Tuning a nanobody against a HicB family protein

The target is a HicB family protein from Desulfovibrionaceae, possibly a single domain of it: MKYMALLNKEKHGFGVSFPDFPDCTTFGADEEEAVDMAHEALAMFVELQLESGMDLPEPMSKQDVLDLPGTGDKKIFGVEVSDDGTDFEAVELTLHRYLLERIEQYADKYGVAPADFLAVAAREAMRKDVFKE

The starting binder is a nanobody: QVQLQESGGGLVQAGGSLRLSCAASGSVDSIYYMGWYRQAPGKQRELVAVISVSARIMADSVKGRFTISRDNAKNTVYLQMDSLRPEDTAVYYCNARGELEGKEHYWGQGTQVTVSS

The predicted pose of the binder on its target:
């Protein structure tokens, strides 16, 4: 399913809201992060809704969203989410043992799962464009 | 198994502030996200805020007044509640959700927040 999101420039970054889900708002430091947060926040919120036994609303069209008051200065984008709340995929990675040990130790030091650490690290590497010449 | 210990509730005047804390213990490496729900008398339990390592959700009714934060090293989440109103009166429950494969929900016993006019 695809729900429209609104991206709004704020003092210290970008806010994201979903007209179909008023209680689902999130934030990113820049547009790219805000879009990533929109995908993760919506997936998390849909899972919470379905677990509570609630039905998902029929998505508003882009035009329905454009017709809402206060949207003229905001960017609109679509966010894909599964209609059964399964937006996470398990993957297998092969890493050098020493690196994996360092990842696990670092993640443990800060009380996060290795997968969460890797997600944060990947976003930072992409933001910094670490492979740019 | 995850155990959740809530603290910080109480009685406060309208316009005041409270900070709720929820410390997680046990199998904390399996926690995907933690959050706060509330239930007022005669009403259904409603979401207040949720936080993962990467994302935050705030209910519209508390946006701008409440802030959720997480101290990963202490496996503790906080709900800073400012500009409290009588309609914020409820039992506040900490919730934790395990990683995808576990999908276990854990709940605290709840802490009462009462906002007098």
């Amino acid at each position: 399913m695809k729900y429209m999101a609104l991206l709004n420039k704020e003092k210290h970054g970008f806010g994201v809201s979903f007209p179909d889900f008023p209680d689902c708002t999130t934030f990113g430091a820049d547009e790219e992060e805000a879009v990533d947060m929109a995908h993760e926040a919506l997936a998390m919120f849909v899972e919470l809704q379905l677990e509570s036994g609630m039905d998902l609303p029929e998505p508003m069209s882009k035009q329905d969203v454009l017709d809402l008051p206060g949207t003229g200065d905001k960017k609109i984008f679509g966010v894909e989410v599964s209609d059964d709340g399964t937006d996470f995929e398990a993957v297998e990675l092969t890493l050098h043992r020493y690196l994996l040990e360092r990842i696990e130790q670092y993640a443990d030091k800060y009380g996060v799962a290795p997968a969460d650490f890797l997600a944060v690290a990947a976003r930072e590497a992409m933001r910094k464009d670490v492979f740019k010449e | 198994q995850v155990q959740l210990q809530e603290s910080g509730g109480g009685l406060v005047q309208a316009g005041g502030s409270l900070r709720l804390s929820c410390a997680a213990s046990g199998s904390v490496d399996s926690i995907y996200y933690m959050g706060w729900y509330r239930q007022a008398p005669g009403k259904q339990r409603e979401l207040v805020a949720v936080i993962s390592v990467s994302a935050r959700i705030m209910a519209d009714s508390v946006k701008g007044r409440f802030t959720i934060s997480r101290d990963n090293a202490k496996n503790t989440v906080y709900l800073q509640m400012d500009s409290l109103r009588p309609e914020d009166t409820a039992v506040y429950y900490c919730n934790a959700r395990g990683e995808l494969e576990g999908k276990e929900h854990y709940w605290g016993q709840g802490t009462q927040v009462t906002v007098s006019s």

The site centers on a target helix carrying greasy Met44, Phe45 and Leu48 alongside acidic Glu40, Glu47 and Glu51. The nanobody covers it with CDR2 and parts of CDR1, CDR3 and the framework, also reaching the strand at the target's Thr25 and a helix at its Asp116. Numbering is sequential along each chain, without an antibody scheme, and all mutations are in the binder. Every structure and binding effect here is a prediction, presumably reasonable but never measured.

What happens with V50P and S54R together? In CDR2, Val50 rests on the target's Met44, while Ser54 touches its Met37 and hydrogen-bonds to its Glu40. The pair is predicted to destabilize the complex severely, leaving no reliable binding mode. Proline could distort the backbone and arginine could crowd the site, but their effects can't be separated.

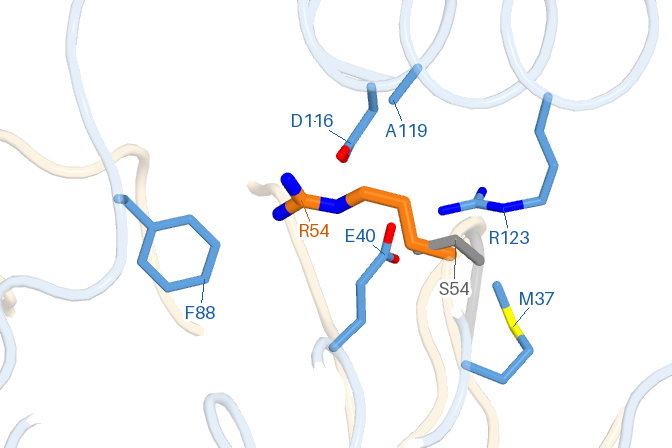
S54R near the target's Met37, Glu40 and Arg123, with the old side chain gray, the new one orange and target residues blue. Here and below, any dashes link polar atoms that lie close in one sampled model; the text counts only contacts that most of the models share.

How does H105N fare? His105, in CDR3, lies against the target's Glu51 and hydrogen-bonds to it. The mutation is predicted to be neutral, so the starting design stays. Asn105 makes no consistent contact, which suggests the histidine's bond contributes little, though new contacts with the target's Leu48 elsewhere may compensate.

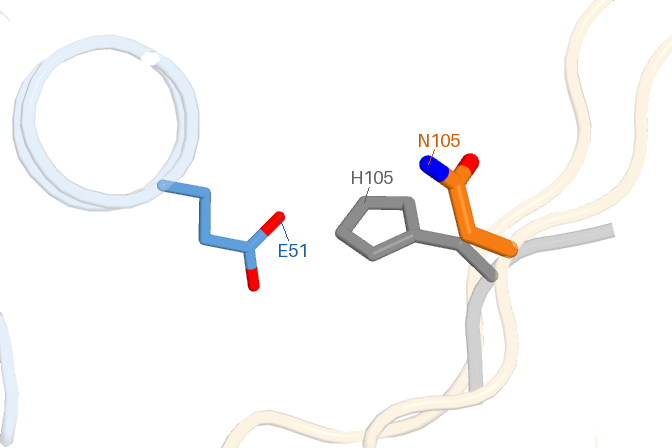
H105N beside the target's Glu51.

What about R97K? Arg97, also in CDR3, leans on the target's Glu47 and forms salt bridges with it and Glu51. Predicted affinity is essentially unchanged, and the mutation isn't kept. Lysine reaches the same glutamates, so either positive side chain seems to serve about equally.

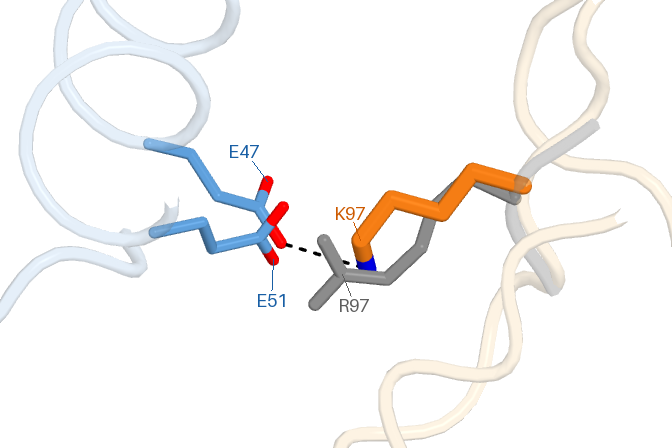
R97K with the target's Glu47 and Glu51.

What does S54T do? It adds a methyl group to the serine that contacts the target's Met37 and Glu40. This is predicted to stabilize the complex, giving a new best design so far. Thr54 keeps the Glu40 hydrogen bond and adds one involving backbone with the target's Arg123. Nearby, the binder's Arg56 picks up the target's Glu33, Met37 and Phe27 backbone. Threonine's branch may steady the loop while preserving the hydroxyl.

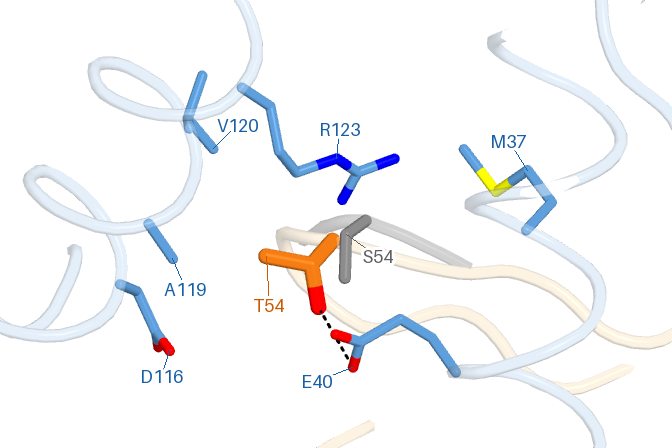
S54T among the target's Met37, Glu40, Asp116 and Arg123.

How do Y33G and K103H work in combination? Tyr33, in CDR1, covers the target's Met44 and Leu48, whereas Lys103, in CDR3, only grazes its Glu47 and Glu51. The design scores far below the best so far, and no dependable complex emerges. Removing the ring is a plausible cause, but the loss of lysine's charge could also matter.

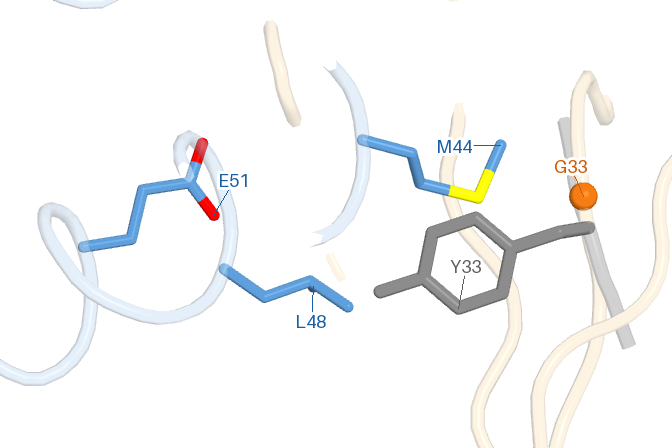
Y33G with the target's Met44, Leu48 and Glu51.

And Y33A on its own? This trades the ring over the target's Met44 and Leu48 for a methyl group. Predicted affinity is lower. Ala33 hardly reaches Met44, and the binder's Thr54 loses its bond to the target's Glu40. The ring probably both shields the greasy patch and helps seat the neighboring loop.

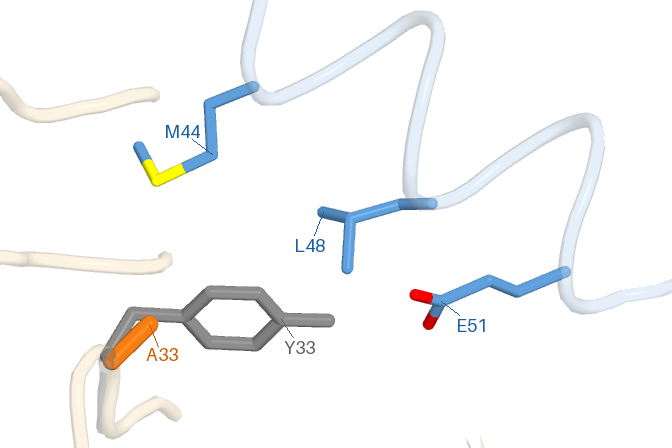
Y33A with the target's Met44, Leu48 and Glu51.

What follows from pairing D29W with T54S? Asp29, in CDR1, sits near a like charge, the target's Asp108, and Thr54 bonds with the target's Glu40 and Arg123. Together the mutations are predicted to be deleterious. Trp29 only brushes the target's Gly111 and Ala113. Ser54 keeps Glu40 but loses Arg123, and the binder's Arg56 gives up its recent gains. Any relief of charge repulsion seems outweighed, though neither mutation can be singled out here.

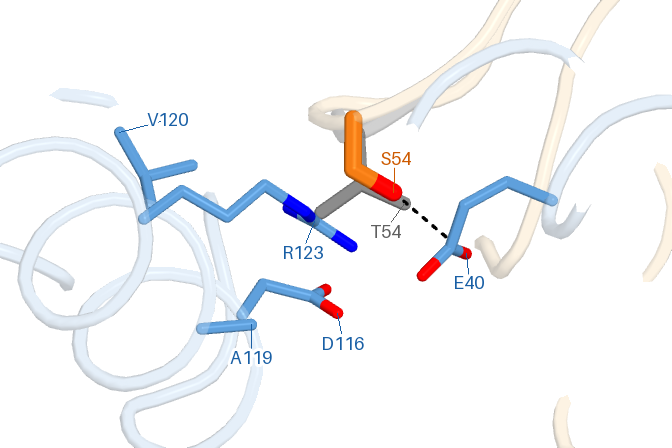
T54S with the target's Glu40, Asp116 and Arg123.

Where does T54V land? Valine has the shape of threonine, with a methyl replacing the hydroxyl that bonds to the target's Glu40. It scores below the best design so far. Val54 lies against the target's Glu40 and Arg123 without hydrogen-bonding to either, so shape alone appears insufficient between these charged residues.

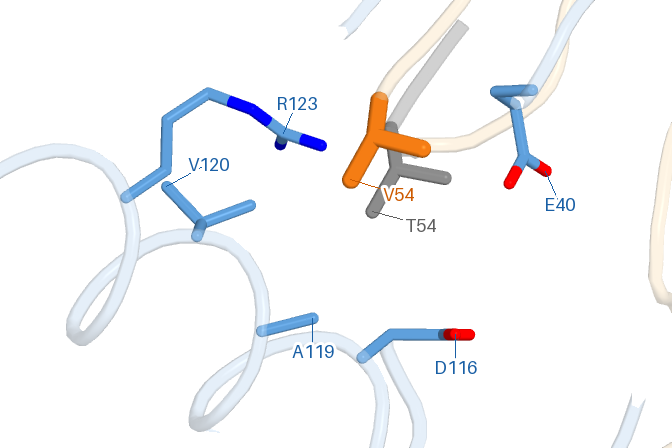
T54V with the target's Glu40, Asp116 and Arg123.

What is the effect of I57H? Ile57, in CDR2, nestles among the target's Cys24, Ala41, Met44 and Phe45. Predicted affinity falls sharply, and the nanobody has no convincing placement. A flat, polar ring likely fits this hydrophobic pocket poorly, burying nitrogens that need hydrogen-bond partners.

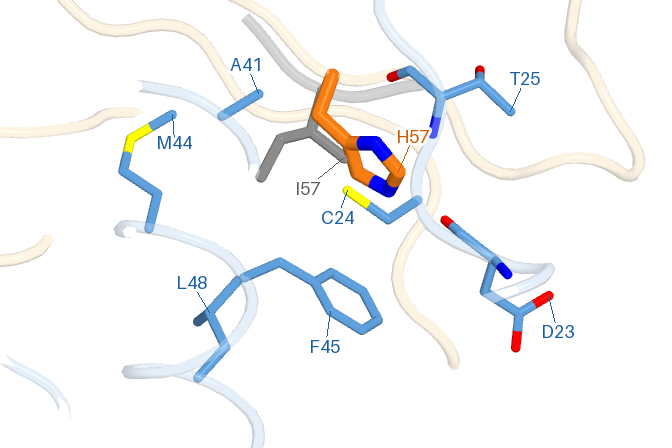
I57H overlaid on the earlier design's pose, with the target's Cys24, Ala41, Met44 and Phe45.

How does R97Y compare? It exchanges the arginine salt-bridged to the target's Glu47 and Glu51 for an uncharged aromatic residue. The mutation is predicted to be beneficial and is carried forward with S54T. Tyr97 hydrogen-bonds to Glu47 and lays its ring along Glu47, Leu48 and Glu51. The binder's Tyr33 now bonds to Glu47 too, and its Val50 meets Leu48. Covering nonpolar surface while still satisfying a glutamate may be worth more than exposed salt bridges, which compete with water.

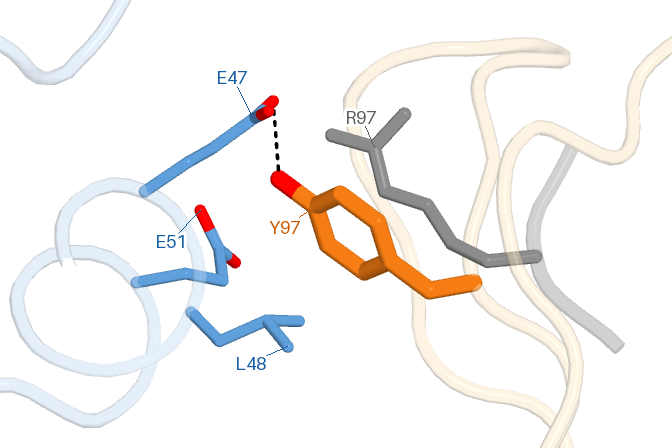
R97Y with the target's Glu47, Leu48 and Glu51.

What comes of I57V? It shortens by one carbon the side chain in the target's pocket of Cys24, Ala41, Met44 and Phe45. The design scores level with the best so far, and isoleucine stays. Val57 touches the same residues, suggesting that a slightly smaller branched hydrocarbon is enough.

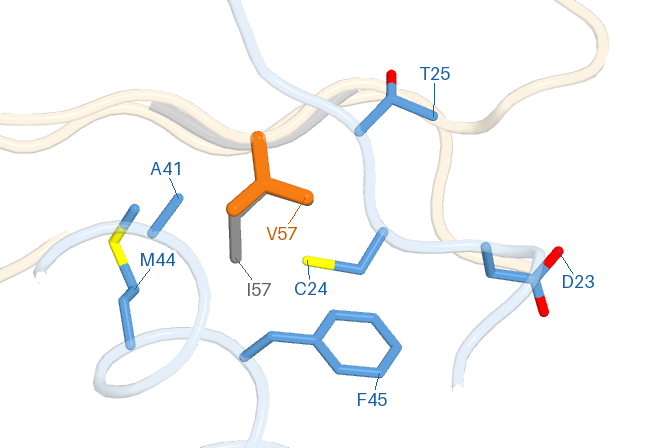
I57V with the target's Cys24, Ala41, Met44 and Phe45.

What does T54S do by itself? Thr54 now rests on the target's Asp116 as well as bonding with its Glu40 and Arg123. The reversion is predicted to destabilize the complex. Ser54 makes only glancing contacts, and the binder's Arg56 loses its bond to the target's Phe27 backbone. Since serine and valine both fall short, this position seems to need the hydroxyl and the methyl together.

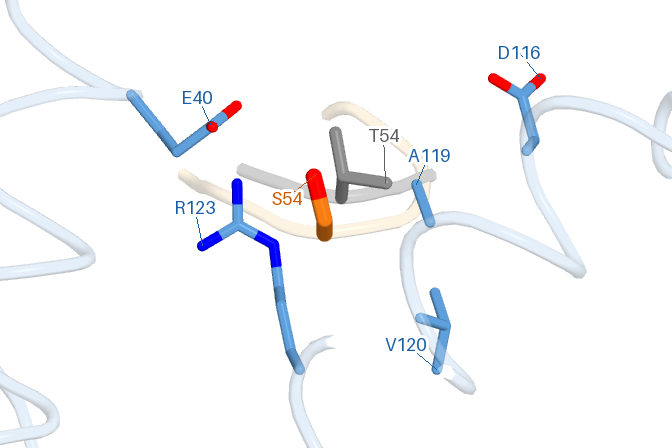
T54S with the target's Glu40, Asp116, Val120 and Arg123.

How about S52F? Ser52, in CDR2, is just within reach of the target's Met44, and phenylalanine is much larger and greasier. The mutation is predicted to be strongly deleterious, with no trustworthy bound structure. There is probably no room for a ring so close to the helix. A light contact need not mean there is space to fill.

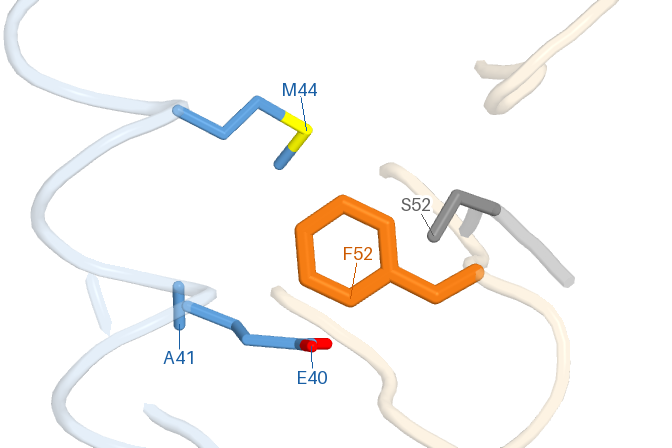
S52F with the target's Glu40, Ala41 and Met44.

What changes with Y33W? Tyr33 at this point lies over the target's Met44, Glu47 and Leu48 and hydrogen-bonds to Glu47. Tryptophan scores below it. The larger ring touches the same residues and adds the target's Phe88, but the hydrogen bond disappears and the binder's Val50 parts from Leu48. With alanine also predicted to be weaker, tyrosine seems to offer both a suitable size and a useful polar tip.

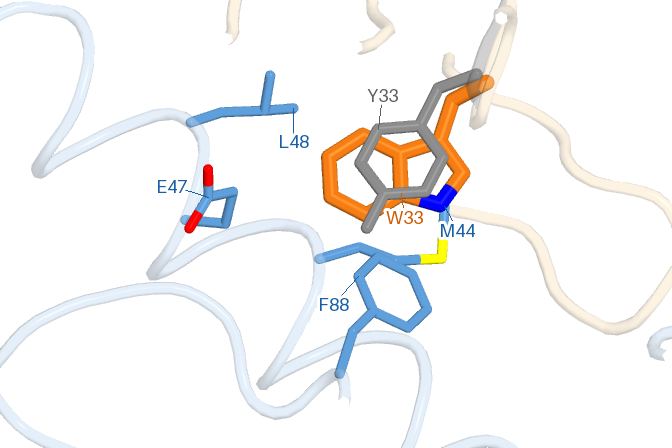
Y33W with the target's Met44, Glu47, Leu48 and Phe88.

What if A55R and I57L go in together? In CDR2, Ala55 sits against the target's Glu40, and Ile57 occupies the pocket by its Met44 and Phe45. Predicted affinity is far lower, and the complex can't be modelled with confidence. Arginine may be too bulky despite the acid nearby, or leucine may branch in the wrong place. This design can't tell us which.

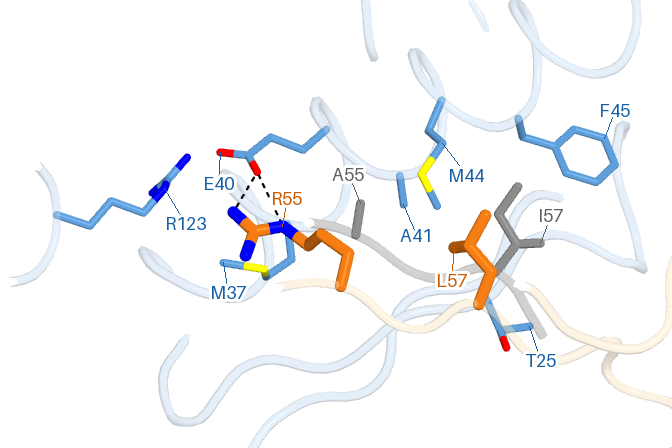
A55R and I57L with the target's Glu40, Ala41, Met44 and Phe45.

How do R56Q and A59S perform as a pair? Arg56, in CDR2, has a backbone hydrogen bond with the target's Thr26, and both touches Phe27 and bonds to its backbone. Ala59 only skims the target's Asp23 and Thr25. The pair is predicted to stabilize the complex, and both join the best design so far. Gln56 keeps the Thr26 bond but lets go of Phe27, while Ser59 gains a hydrogen bond to Asp23. That new bond is an appealing explanation, but neither mutation is tested alone.

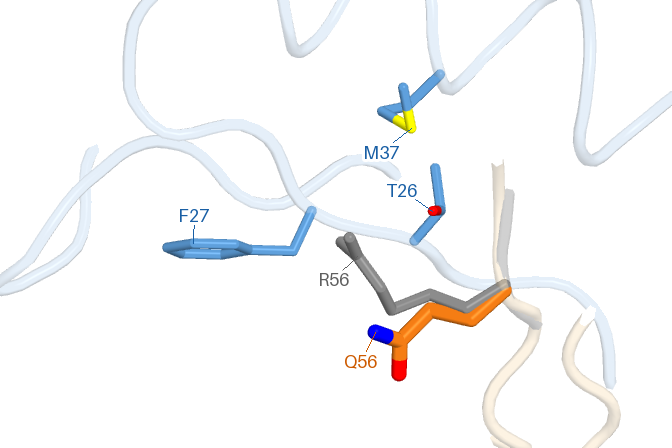
R56Q with the target's Thr26, Phe27 and Met37.

What does I57Y bring? It puts a phenol ring where isoleucine meets the target's Cys24, Ala41, Met44 and Phe45. The design scores far below the best so far, without a credible docked arrangement. Taken with histidine and valine, this suggests a snug pocket that accepts compact hydrocarbons and has trouble with polar rings.

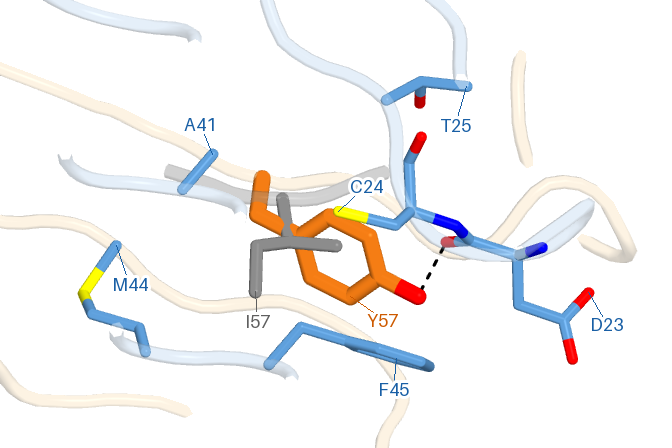
I57Y with the target's Cys24, Ala41, Met44 and Phe45.

The best design overall carries S54T, R56Q, A59S and R97Y. Its interface is confidently modelled, and its predicted affinity is far higher than at the start.

Its sequence is: QVQLQESGGGLVQAGGSLRLSCAASGSVDSIYYMGWYRQAPGKQRELVAVISVTAQIMSDSVKGRFTISRDNAKNTVYLQMDSLRPEDTAVYYCNAYGELEGKEHYWGQGTQVTVSS

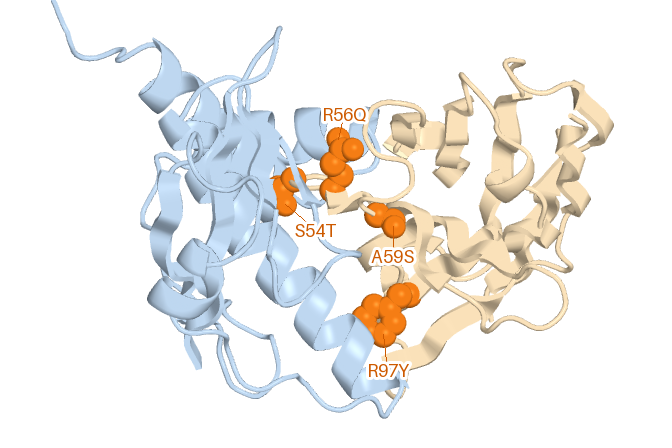
The final complex, with the target pale blue, the binder pale orange and side chains that differ from the start as orange spheres.

The predictions favor a binder that fits closely along the target's Met44 helix and offers hydroxyls to the surrounding acids. Binder position 57 wants isoleucine or valine for the pocket of Cys24, Ala41, Met44 and Phe45. Tyrosines at binder positions 33 and 97 cover the target's Leu48 and hydrogen-bond to its Glu47. Position 54 prefers threonine, between the target's Glu40 and Arg123. Along the target's Asp23 to Thr26, the binder's residues 56, 58 and 59 supply hydrogen bonds, with Gln56 and Ser59 favored as a pair.

The predictions argue against rings at binder positions 57 and 52, against shrinking or enlarging Tyr33, and against stripping either the methyl or the hydroxyl from Thr54. The binder's His105 appears replaceable, and positive charge at position 97 is unnecessary. On this acidic surface, the models favor a well-fitted side chain with a hydrogen-bonding tip.